Biochemist: An arginine sits at the end of a helix in our target, a terminase from Kocuria rosea, beside a hydrophobic patch.

The target sequence is MPELKDAAQETAHEKRRAPRGLGDDGRKLWSSIVKDFELTESEAVILEEAARCRDRIKQLRTVVDAEGVTVMSPQGVKAHPALVEERNQRKLVGQLLASMRLPDLEDEQGTNSRGFYRPRAV

The starting minibinder is DEDERFRRLAEEIERDFARLRERAPALAAAGDPERARIVAAMIRMYERYRDGRNPRRMKLIRYLIEIILDL

Predicted structure:
């Protein structure tokens, strides 16, 4: 049998591979979390989204650096659209990272989860 | 002893987190009260994992709060 799979099996204990297409900032966020933390599948999906937002923030920052923080419009001087979107993306990163623990973020109610599981002797 | 090992690890995490916990609501609320609510909820989650003796998740939440405060 081919021995190529033995090396992959030895290193595959729950380290997740970085999503394709991440730039430097997205990959840095991804790596900083998965290096030390095991994530569920849903948490990994959320982290990928946050990592892509980090790269988008960098792209938007590059546009603002080149064009300045304002533009002229028919209504006068306004904030550059890329600056406004950068702020929105930074807020989205915070919301995404906080949602990586979704079951506990929705624990504001006093009711049980969706169904009732009863152990035997109930 | 596993109980003593958890206590030592939790004390290290708590020491690192205490300073961040103290300043995090104010830093998060600067210009954005929604961020302050998110950080407060994450601190409650940290406490739940501490009560459940889960130091890996305690560390994760600390890191996430730190990242959010740097946004």
């Amino acid at each position: 049998m081919p021995e190529l799979k033995d090396a992959a099996q030895e290193t595959a204990h729950e380290k997740r591979r970085a999503p394709r297409g991440l730039g430097d900032d997205g990959r840095k966020l991804w790596s900083s979390i998965v290096k030390d933390f095991e994530l569920t599948e849903s948490e990994a999906v959320i982290l990928e989204e946050a990592a892509r937002c980090r790269d988008r923030i960098k792209q938007l920052r590059t546009v603002v650096d080149a064009e300045g923080v304002t533009v002229m419009s028919p209504q006068g001087v306004k904030a550059h659209p890329a600056l406004v979107e950068e702020r929105n993306q930074r807020k989205l990163v915070g919301q995404l990272l906080a949602s990586m623990r979704l079951p506990d973020l929705e624990d504001e109610q006093g009711t049980n989860s969706r169904g009732f599981y009863r152990p035997r002797a109930v | 002893d596993e109980d003593e090992r958890f206590r030592r690890l939790a004390e290290e995490i708590e020491r690192d987190f205490a300073r961040l916990r103290e300043r995090a609501p104010a830093l998060a609320a600067a210009g954005d009260p929604e961020r302050a609510r998110i950080v407060a909820a994450m601190i409650r989650m940290y406490e739940r994992y501490r009560d459940g003796r889960n130091p890996r998740r305690m560390k994760l939440i600390r890191y996430l709060i730190e990242i959010i405060l740097d946004l």

How does this three-helix design sit on the target?

Structural biologist: It has no reliable placement. All structures and outcomes here come from computation, not measurement. Each trial modifies the template, meaning the best design so far, and substitutions always refer to the binder.

Biochemist: What does Glu34Val + Lys59Thr + Ile68Lys do?

Structural biologist: It is expected to hurt, so the template stays. Position 34 is in helix 2 and the others in helix 3, but neither design docks convincingly enough to explain the loss.

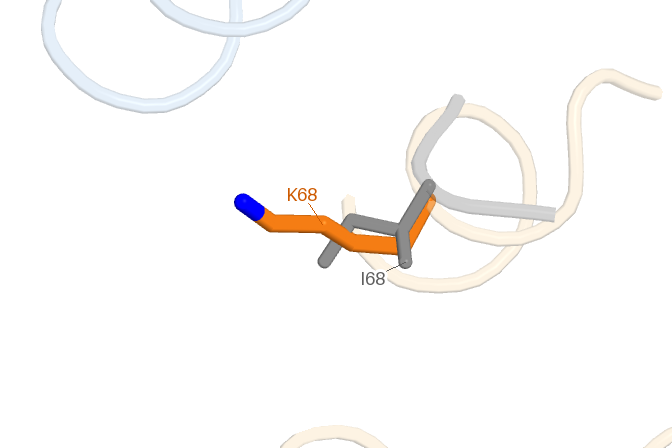
Ile68Lys, with the old binder overlaid on the new pose, the old side chain gray and the new orange; no target residue, otherwise blue, is close enough to draw. Throughout, dashed lines are the polar contacts of just the one model drawn; the text follows the consensus of the predictions, so the two can differ.

Biochemist: And Arg57His + Leu60Ile + Ile67Val, all in helix 3?

Structural biologist: A predicted loss, and we drop it. The binder remains unsettled, leaving no trustworthy contacts to compare.

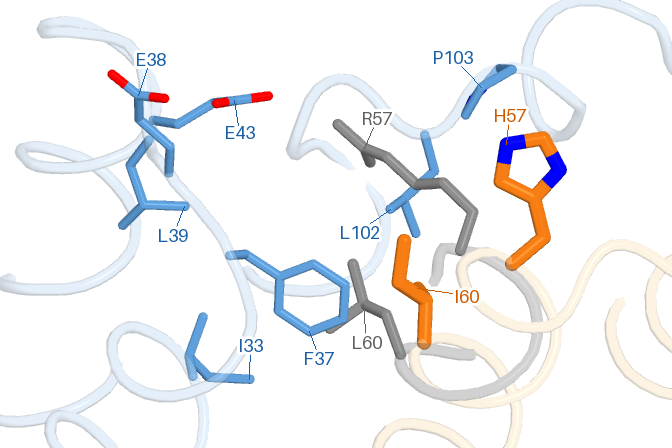
Arg57His and Leu60Ile, with target residues including Ile33, Phe37 and Glu43.

Biochemist: What about Met45Phe in helix 2?

Structural biologist: It comes out behind in the prediction, so methionine stays. Swapping a flexible chain for a rigid ring leaves the placement uncertain.

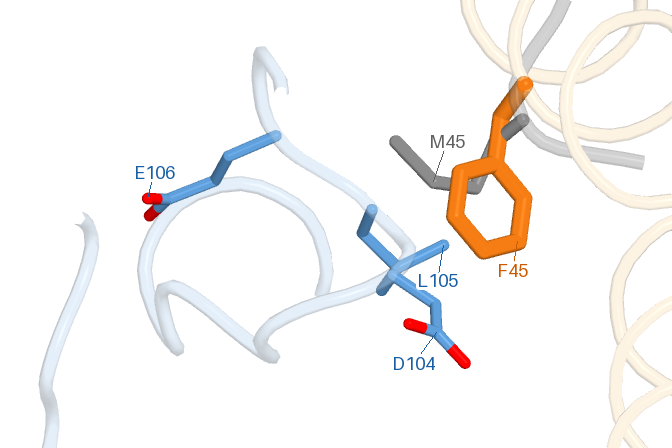
Met45Phe, with the old binder overlaid on the new pose, beside target Asp104, Leu105 and Glu106.

Biochemist: How does Arg57Lys + Ile61Leu fare?

Structural biologist: The modelled interaction gets weaker, and the template stands. These helix 3 substitutions preserve charge and hydrophobicity, but there is still no dependable complex to interpret.

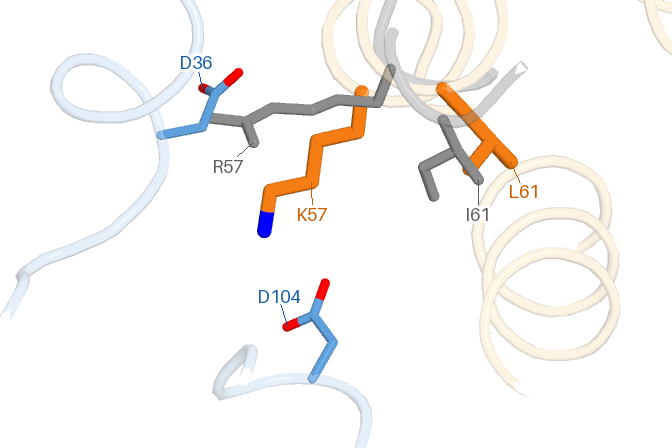
Arg57Lys and Ile61Leu, with the old binder overlaid on the new pose, and target Asp36 and Asp104.

Biochemist: And Tyr63His, also in helix 3?

Structural biologist: A predicted gain, making this the template. The binder now has a defined position. His63 hydrogen-bonds to the side chain and backbone of target Ser32 and packs against Ser32, Ile33 and Phe37. The smaller polar ring probably suits this partly polar, partly greasy spot better than tyrosine.

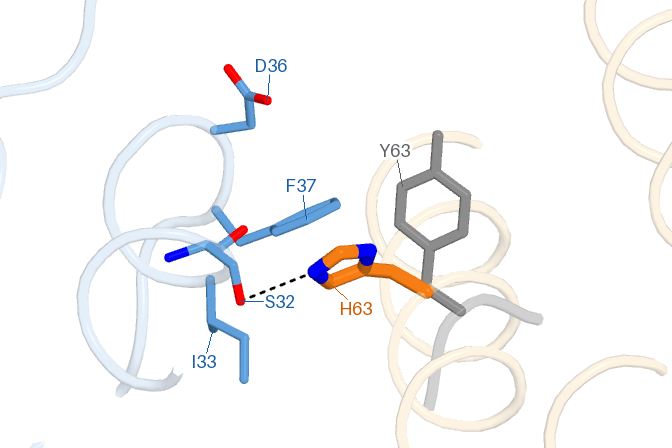
Tyr63His beside target Ser32, Ile33, Asp36 and Phe37.

Biochemist: What comes of Ala41Gln + Met45Ala + Lys59Gln?

Structural biologist: It is expected to help, and all three carry forward. Position 41 still has no steady partner, Ala45 grazes target Leu102 and Leu105 where methionine had no lasting contact, and Gln59 rests on target Phe37 as lysine did. Binder Tyr49 loses its packing on target Leu102. These contacts don't explain the gain.

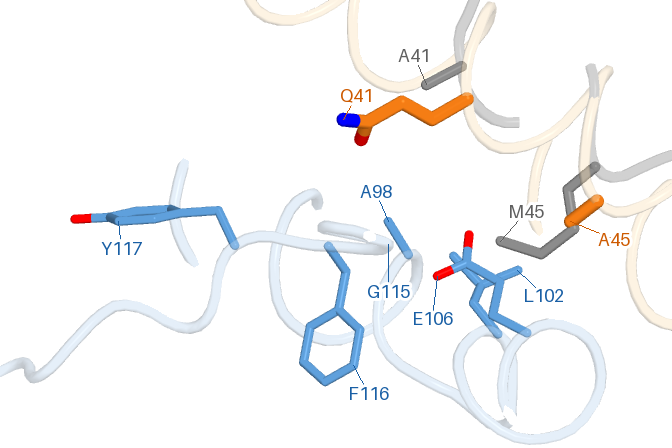
Met45Ala and Ala41Gln, with target residues including Ala98, Leu102 and Tyr117.

Biochemist: And Phe17Tyr + Arg37Ala + Ile61Met, one in each helix?

Structural biologist: The modelled interaction gets stronger, giving a new template. Positions 17 and 37 stay out of steady contact, but Met61 packs against target Arg101, which isoleucine did not. Binder Gln41 also settles on Arg101, Ile38 meets target Gly94, and Arg57 hydrogen-bonds to the target's Met100 backbone. Flexible methionine may fit well along the arginine's hydrocarbon stem, though its contribution isn't isolated.

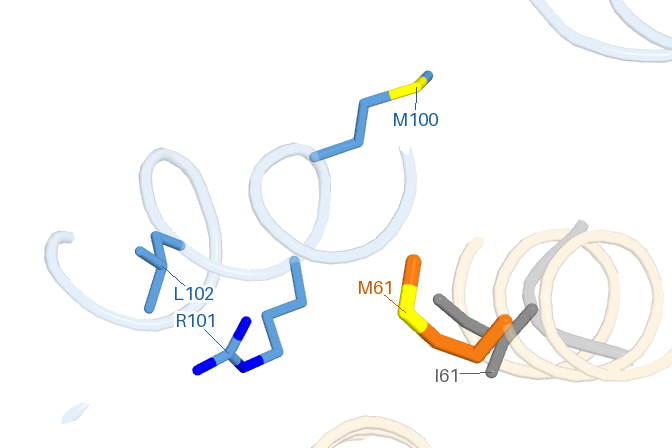
Ile61Met beside target Met100, Arg101 and Leu102.

Biochemist: What happens with Gly52Gln + His63Lys?

Structural biologist: It comes out ahead in the prediction and becomes the template. Position 52, ending helix 2, has no steady contact either way. Lys63 gives up histidine's hydrogen bonds to target Ser32 but packs on Ser32 and Phe37, so those bonds seem dispensable. Glutamine favors a helix more than glycine does, but either substitution could be responsible.

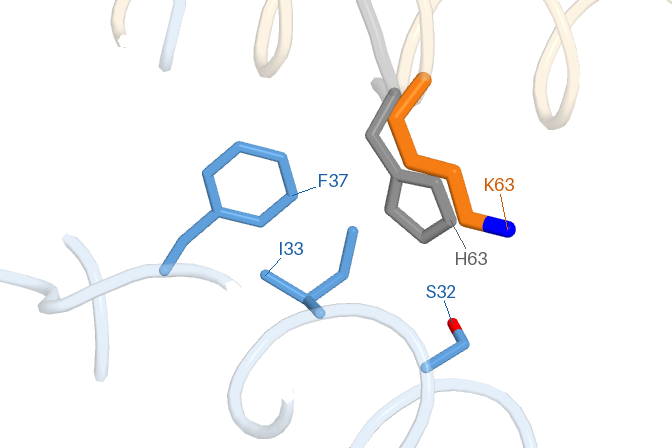
His63Lys beside target Ser32, Ile33 and Phe37.

Biochemist: And Glu2Asp, in helix 1?

Structural biologist: It is predicted to be tolerated, with essentially no change, so the template stays. The charge is the same, and neither side chain holds onto the target.

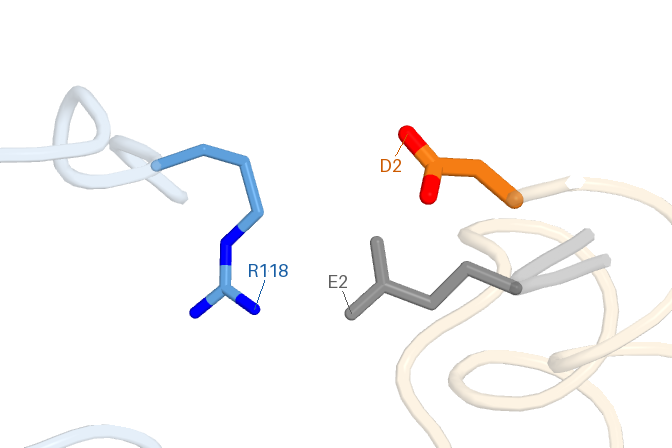
Glu2Asp with target Arg118.

Biochemist: What about Glu2Arg + Leu60Phe + Lys63Gly?

Structural biologist: A large predicted loss, so it is discarded. The binder no longer docks reliably. Glu2 had no steady partner, but Leu60 and Lys63 both lay against target Phe37. A bulkier ring at 60 could crowd that spot, while glycine removes the packing side chain at 63 and may loosen the helix.

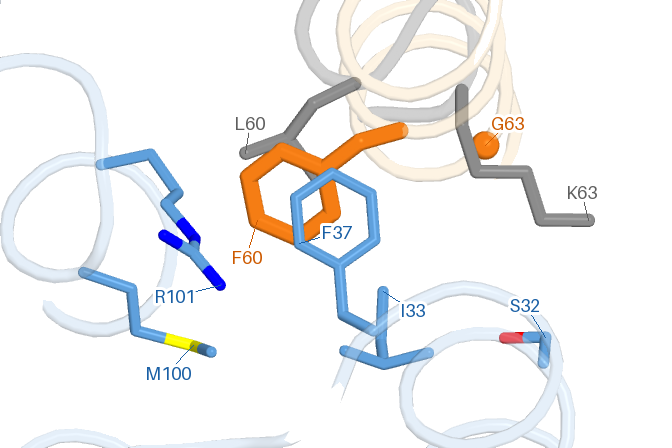
Leu60Phe and Lys63Gly, with target residues including Ser32, Ile33 and Phe37.

Biochemist: And Lys63Tyr alone?

Structural biologist: It is expected to hurt, so lysine stays. Tyrosine keeps the contact with target Phe37 but loses Ser32, and the binder shifts. Having trailed both histidine and lysine here, it may be too bulky to fit against both residues.

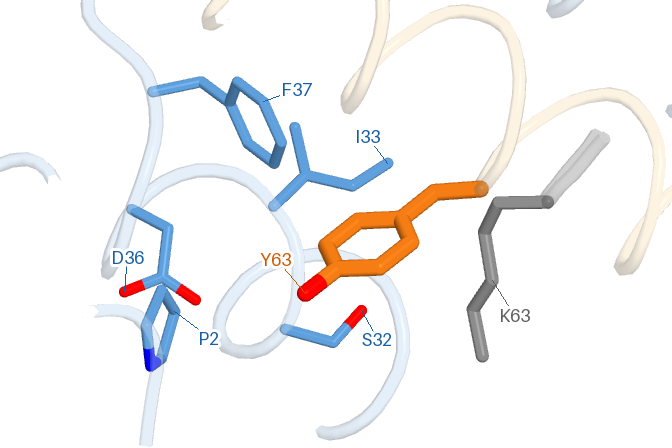
Lys63Tyr, with target residues including Ser32, Asp36 and Phe37.

Biochemist: How does Met42Arg, in helix 2, turn out?

Structural biologist: It is predicted to be severely damaging, and methionine stays. Met42 packed on target Ala98 and Arg101. Arginine keeps Ala98 and hydrogen-bonds to the backbone there and at Met100, but the binder moves, and its residues 41, 42, 45 and 49 all lose Arg101. A positive charge beside that target arginine probably costs more than the new bonds return.

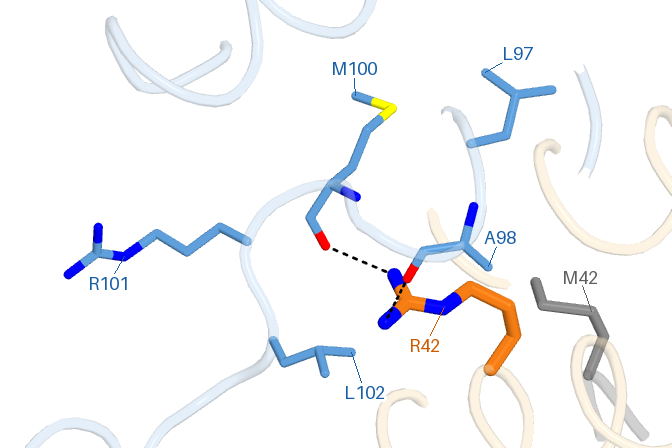
Met42Arg, with target residues including Ala98, Met100 and Arg101.

Biochemist: And Glu34Asp + Tyr49Arg + Arg56Leu?

Structural biologist: It falls far behind in the prediction and isn't kept. The shorter Asp34 still touches target Lys91 but loses glutamate's salt bridge. Position 49 trades its hydrogen bond to the target's Arg101 backbone for one to the Asp104 backbone, while 56 remains marginal. The binder shifts, pulling its Gln41 and Ala45 off target Arg101 and its Arg57 off Met100. Disruption around Arg101 is a plausible cause.

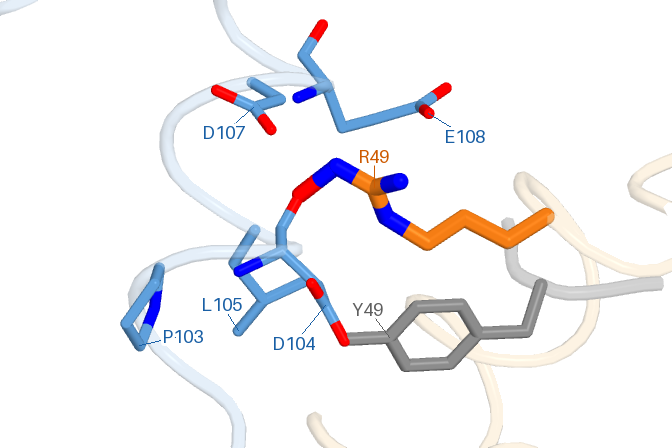
Tyr49Arg, with the old binder overlaid on the new pose, and target residues including Pro103, Asp104 and Leu105.

Biochemist: What does Arg7Glu + Pro33Arg + Ile65Thr do?

Structural biologist: It is predicted to be advantageous, and becomes the template. These positions, in helices 1, 2 and 3 respectively, make no steady target contact before or after, but binder Ile68 gains packing on target Ala98. The effect may be indirect, through the binder's own fold.

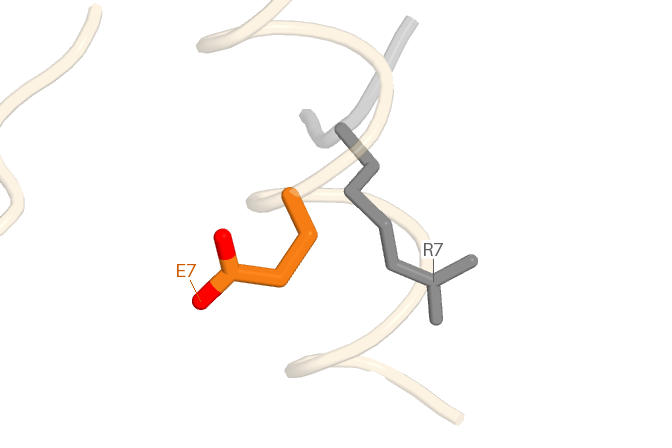
Arg7Glu, with no target residue close enough to draw.

Biochemist: And Gln41Ser + Arg57Gln + Ile67Val?

Structural biologist: The modelled interaction gets much weaker, so the template stands. Ser41 only brushes target Arg101, where glutamine packed. Neutral Gln57 loses arginine's salt bridge to target Glu43, and its backbone partner changes from Met100 to Arg101. Val67 keeps target Ile33 but loses Leu29 and Leu97. The binder shifts, and its Arg56 takes over the Glu43 bridge, apparently without compensating. All three side chains are shorter, so lost reach may be the common problem.

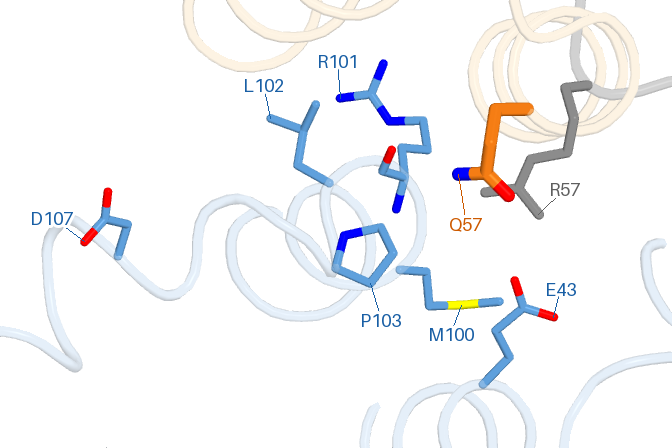
Arg57Gln, with target residues including Glu43, Met100 and Arg101.

Biochemist: What about Arg48Asp + Gln52Phe + Lys63Gln?

Structural biologist: It is expected to hurt badly, and we leave it. No reliable placement survives. In helix 2, Arg48 only skimmed target Arg101 and Leu102, and Gln52 skimmed target Tyr117, whereas Lys63 packed on target Ser32 and Phe37. The charge reversal, the added ring or the loss of lysine could each matter.

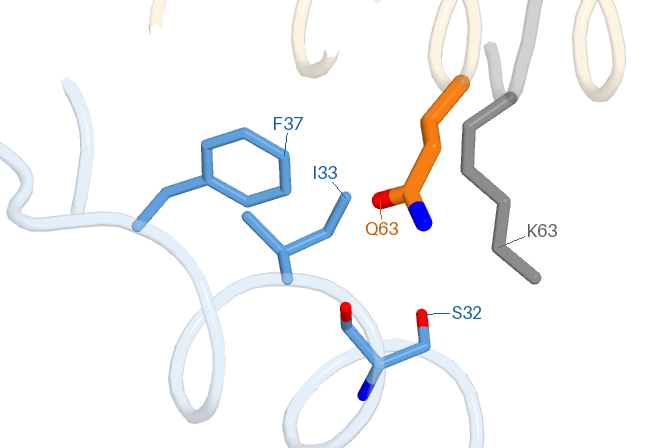
Lys63Gln beside target Ser32, Ile33 and Phe37.

Biochemist: And Gln41Asn + Ala45Leu + Arg53Pro?

Structural biologist: A large predicted loss, so none carries forward. The shorter Asn41 loses target Arg101, while Leu45 packs there as alanine did. Loop position 53, previously free, now grazes target Tyr117 and Arg118. The binder shifts, with its Met42 leaving target Arg101 and Ile38 leaving Gln95. Leucine might push helix 2 aside, or proline might reshape the loop.

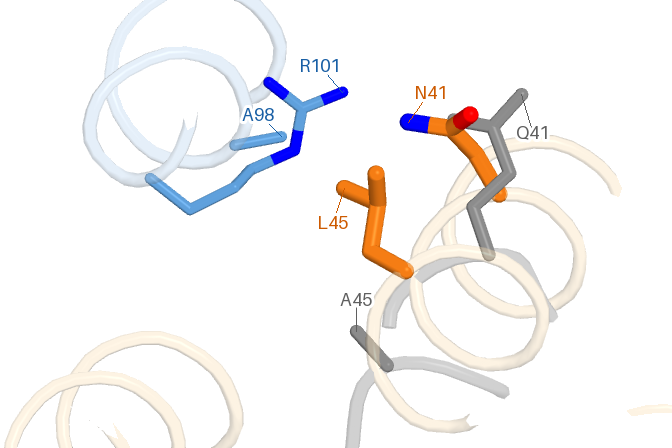
Ala45Leu and Gln41Asn beside target Ala98 and Arg101.

Biochemist: How about Ile38Val + Tyr49Trp + Arg53Leu?

Structural biologist: It is predicted to be very damaging, and the template stays. The docking becomes uncertain. Ile38 packed on target Gly94 and Gln95, Tyr49 hydrogen-bonded to the target's Arg101 backbone, and Arg53 had no steady partner. Valine has less reach and tryptophan lacks the hydroxyl, so both ends of helix 2 may lose their hold.

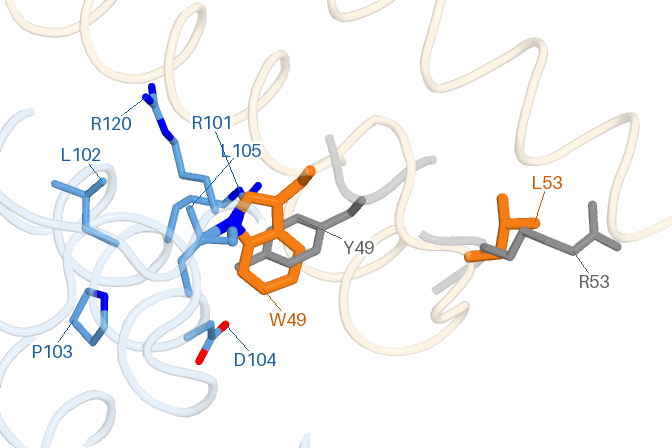
Tyr49Trp and Arg53Leu, with target residues including Arg101, Leu102 and Pro103.

Biochemist: And Asn54Ser + Arg56His + Leu64Tyr?

Structural biologist: It comes out far behind in the prediction and is dropped. The binder loses its defined position. Asn54, in the loop, had no steady contact and Arg56 only brushed target Phe37, but Leu64 packed against target Leu97 and Met100. A large, polar-tipped ring in that hydrophobic spot is the likeliest culprit, though it isn't tested alone.

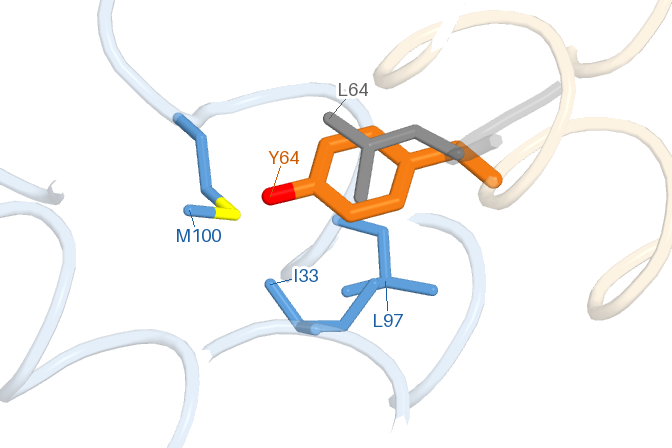
Leu64Tyr beside target Ile33, Leu97 and Met100.

Biochemist: Which design is best overall?

Structural biologist: The template that emerges from Arg7Glu + Pro33Arg + Ile65Thr. It is far ahead of the start in the prediction, with a confidently modelled interface.

Its sequence is DEDERFERLAEEIERDYARLRERAPALAAAGDRERAAIVAQMIRAYERYRDQRNPRRMQLMRKLTEIILDL

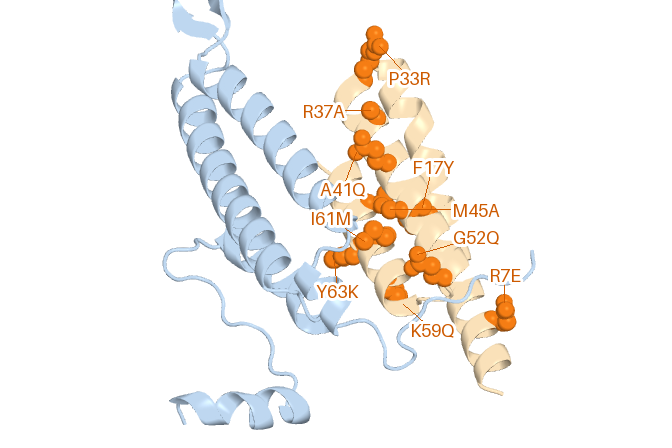
The final complex, with the target pale blue, the binder pale orange and side chains that differ from the start as orange spheres.

Biochemist: So what does this target want from a binder?

Structural biologist: The predictions favor two helices enclosing target Arg101 and covering the neighboring hydrophobic patch. Uncharged side chains surround that arginine: binder Gln41, Met42, Ala45 and Met61, with Tyr49 hydrogen-bonding to its backbone. Further along helix 2, Ile38 covers target Gly94 and Gln95, and Glu34 meets target Lys91.

On helix 3, the favored arrangement has aliphatic Leu64, Ile67, Ile68 and Leu71 over target Leu29, Ile33, Val93, Leu97, Ala98 and Met100. Binder Gln59, Leu60 and Lys63 gather around target Phe37, with lysine or histidine at 63 also reaching Ser32. A long, positive Arg57 links target Glu43 to the Met100 backbone.

The clearest things to avoid are arginine at binder position 42 and tyrosine at 63. Less certainly, since they come in groups, the predictions disfavor shorter side chains at 34, 38, 41, 57 and 67, and bulkier ones at 45, 49, 60 and 64. New hydrogen bonds are not expected to pay if they come at the cost of packing around target Arg101.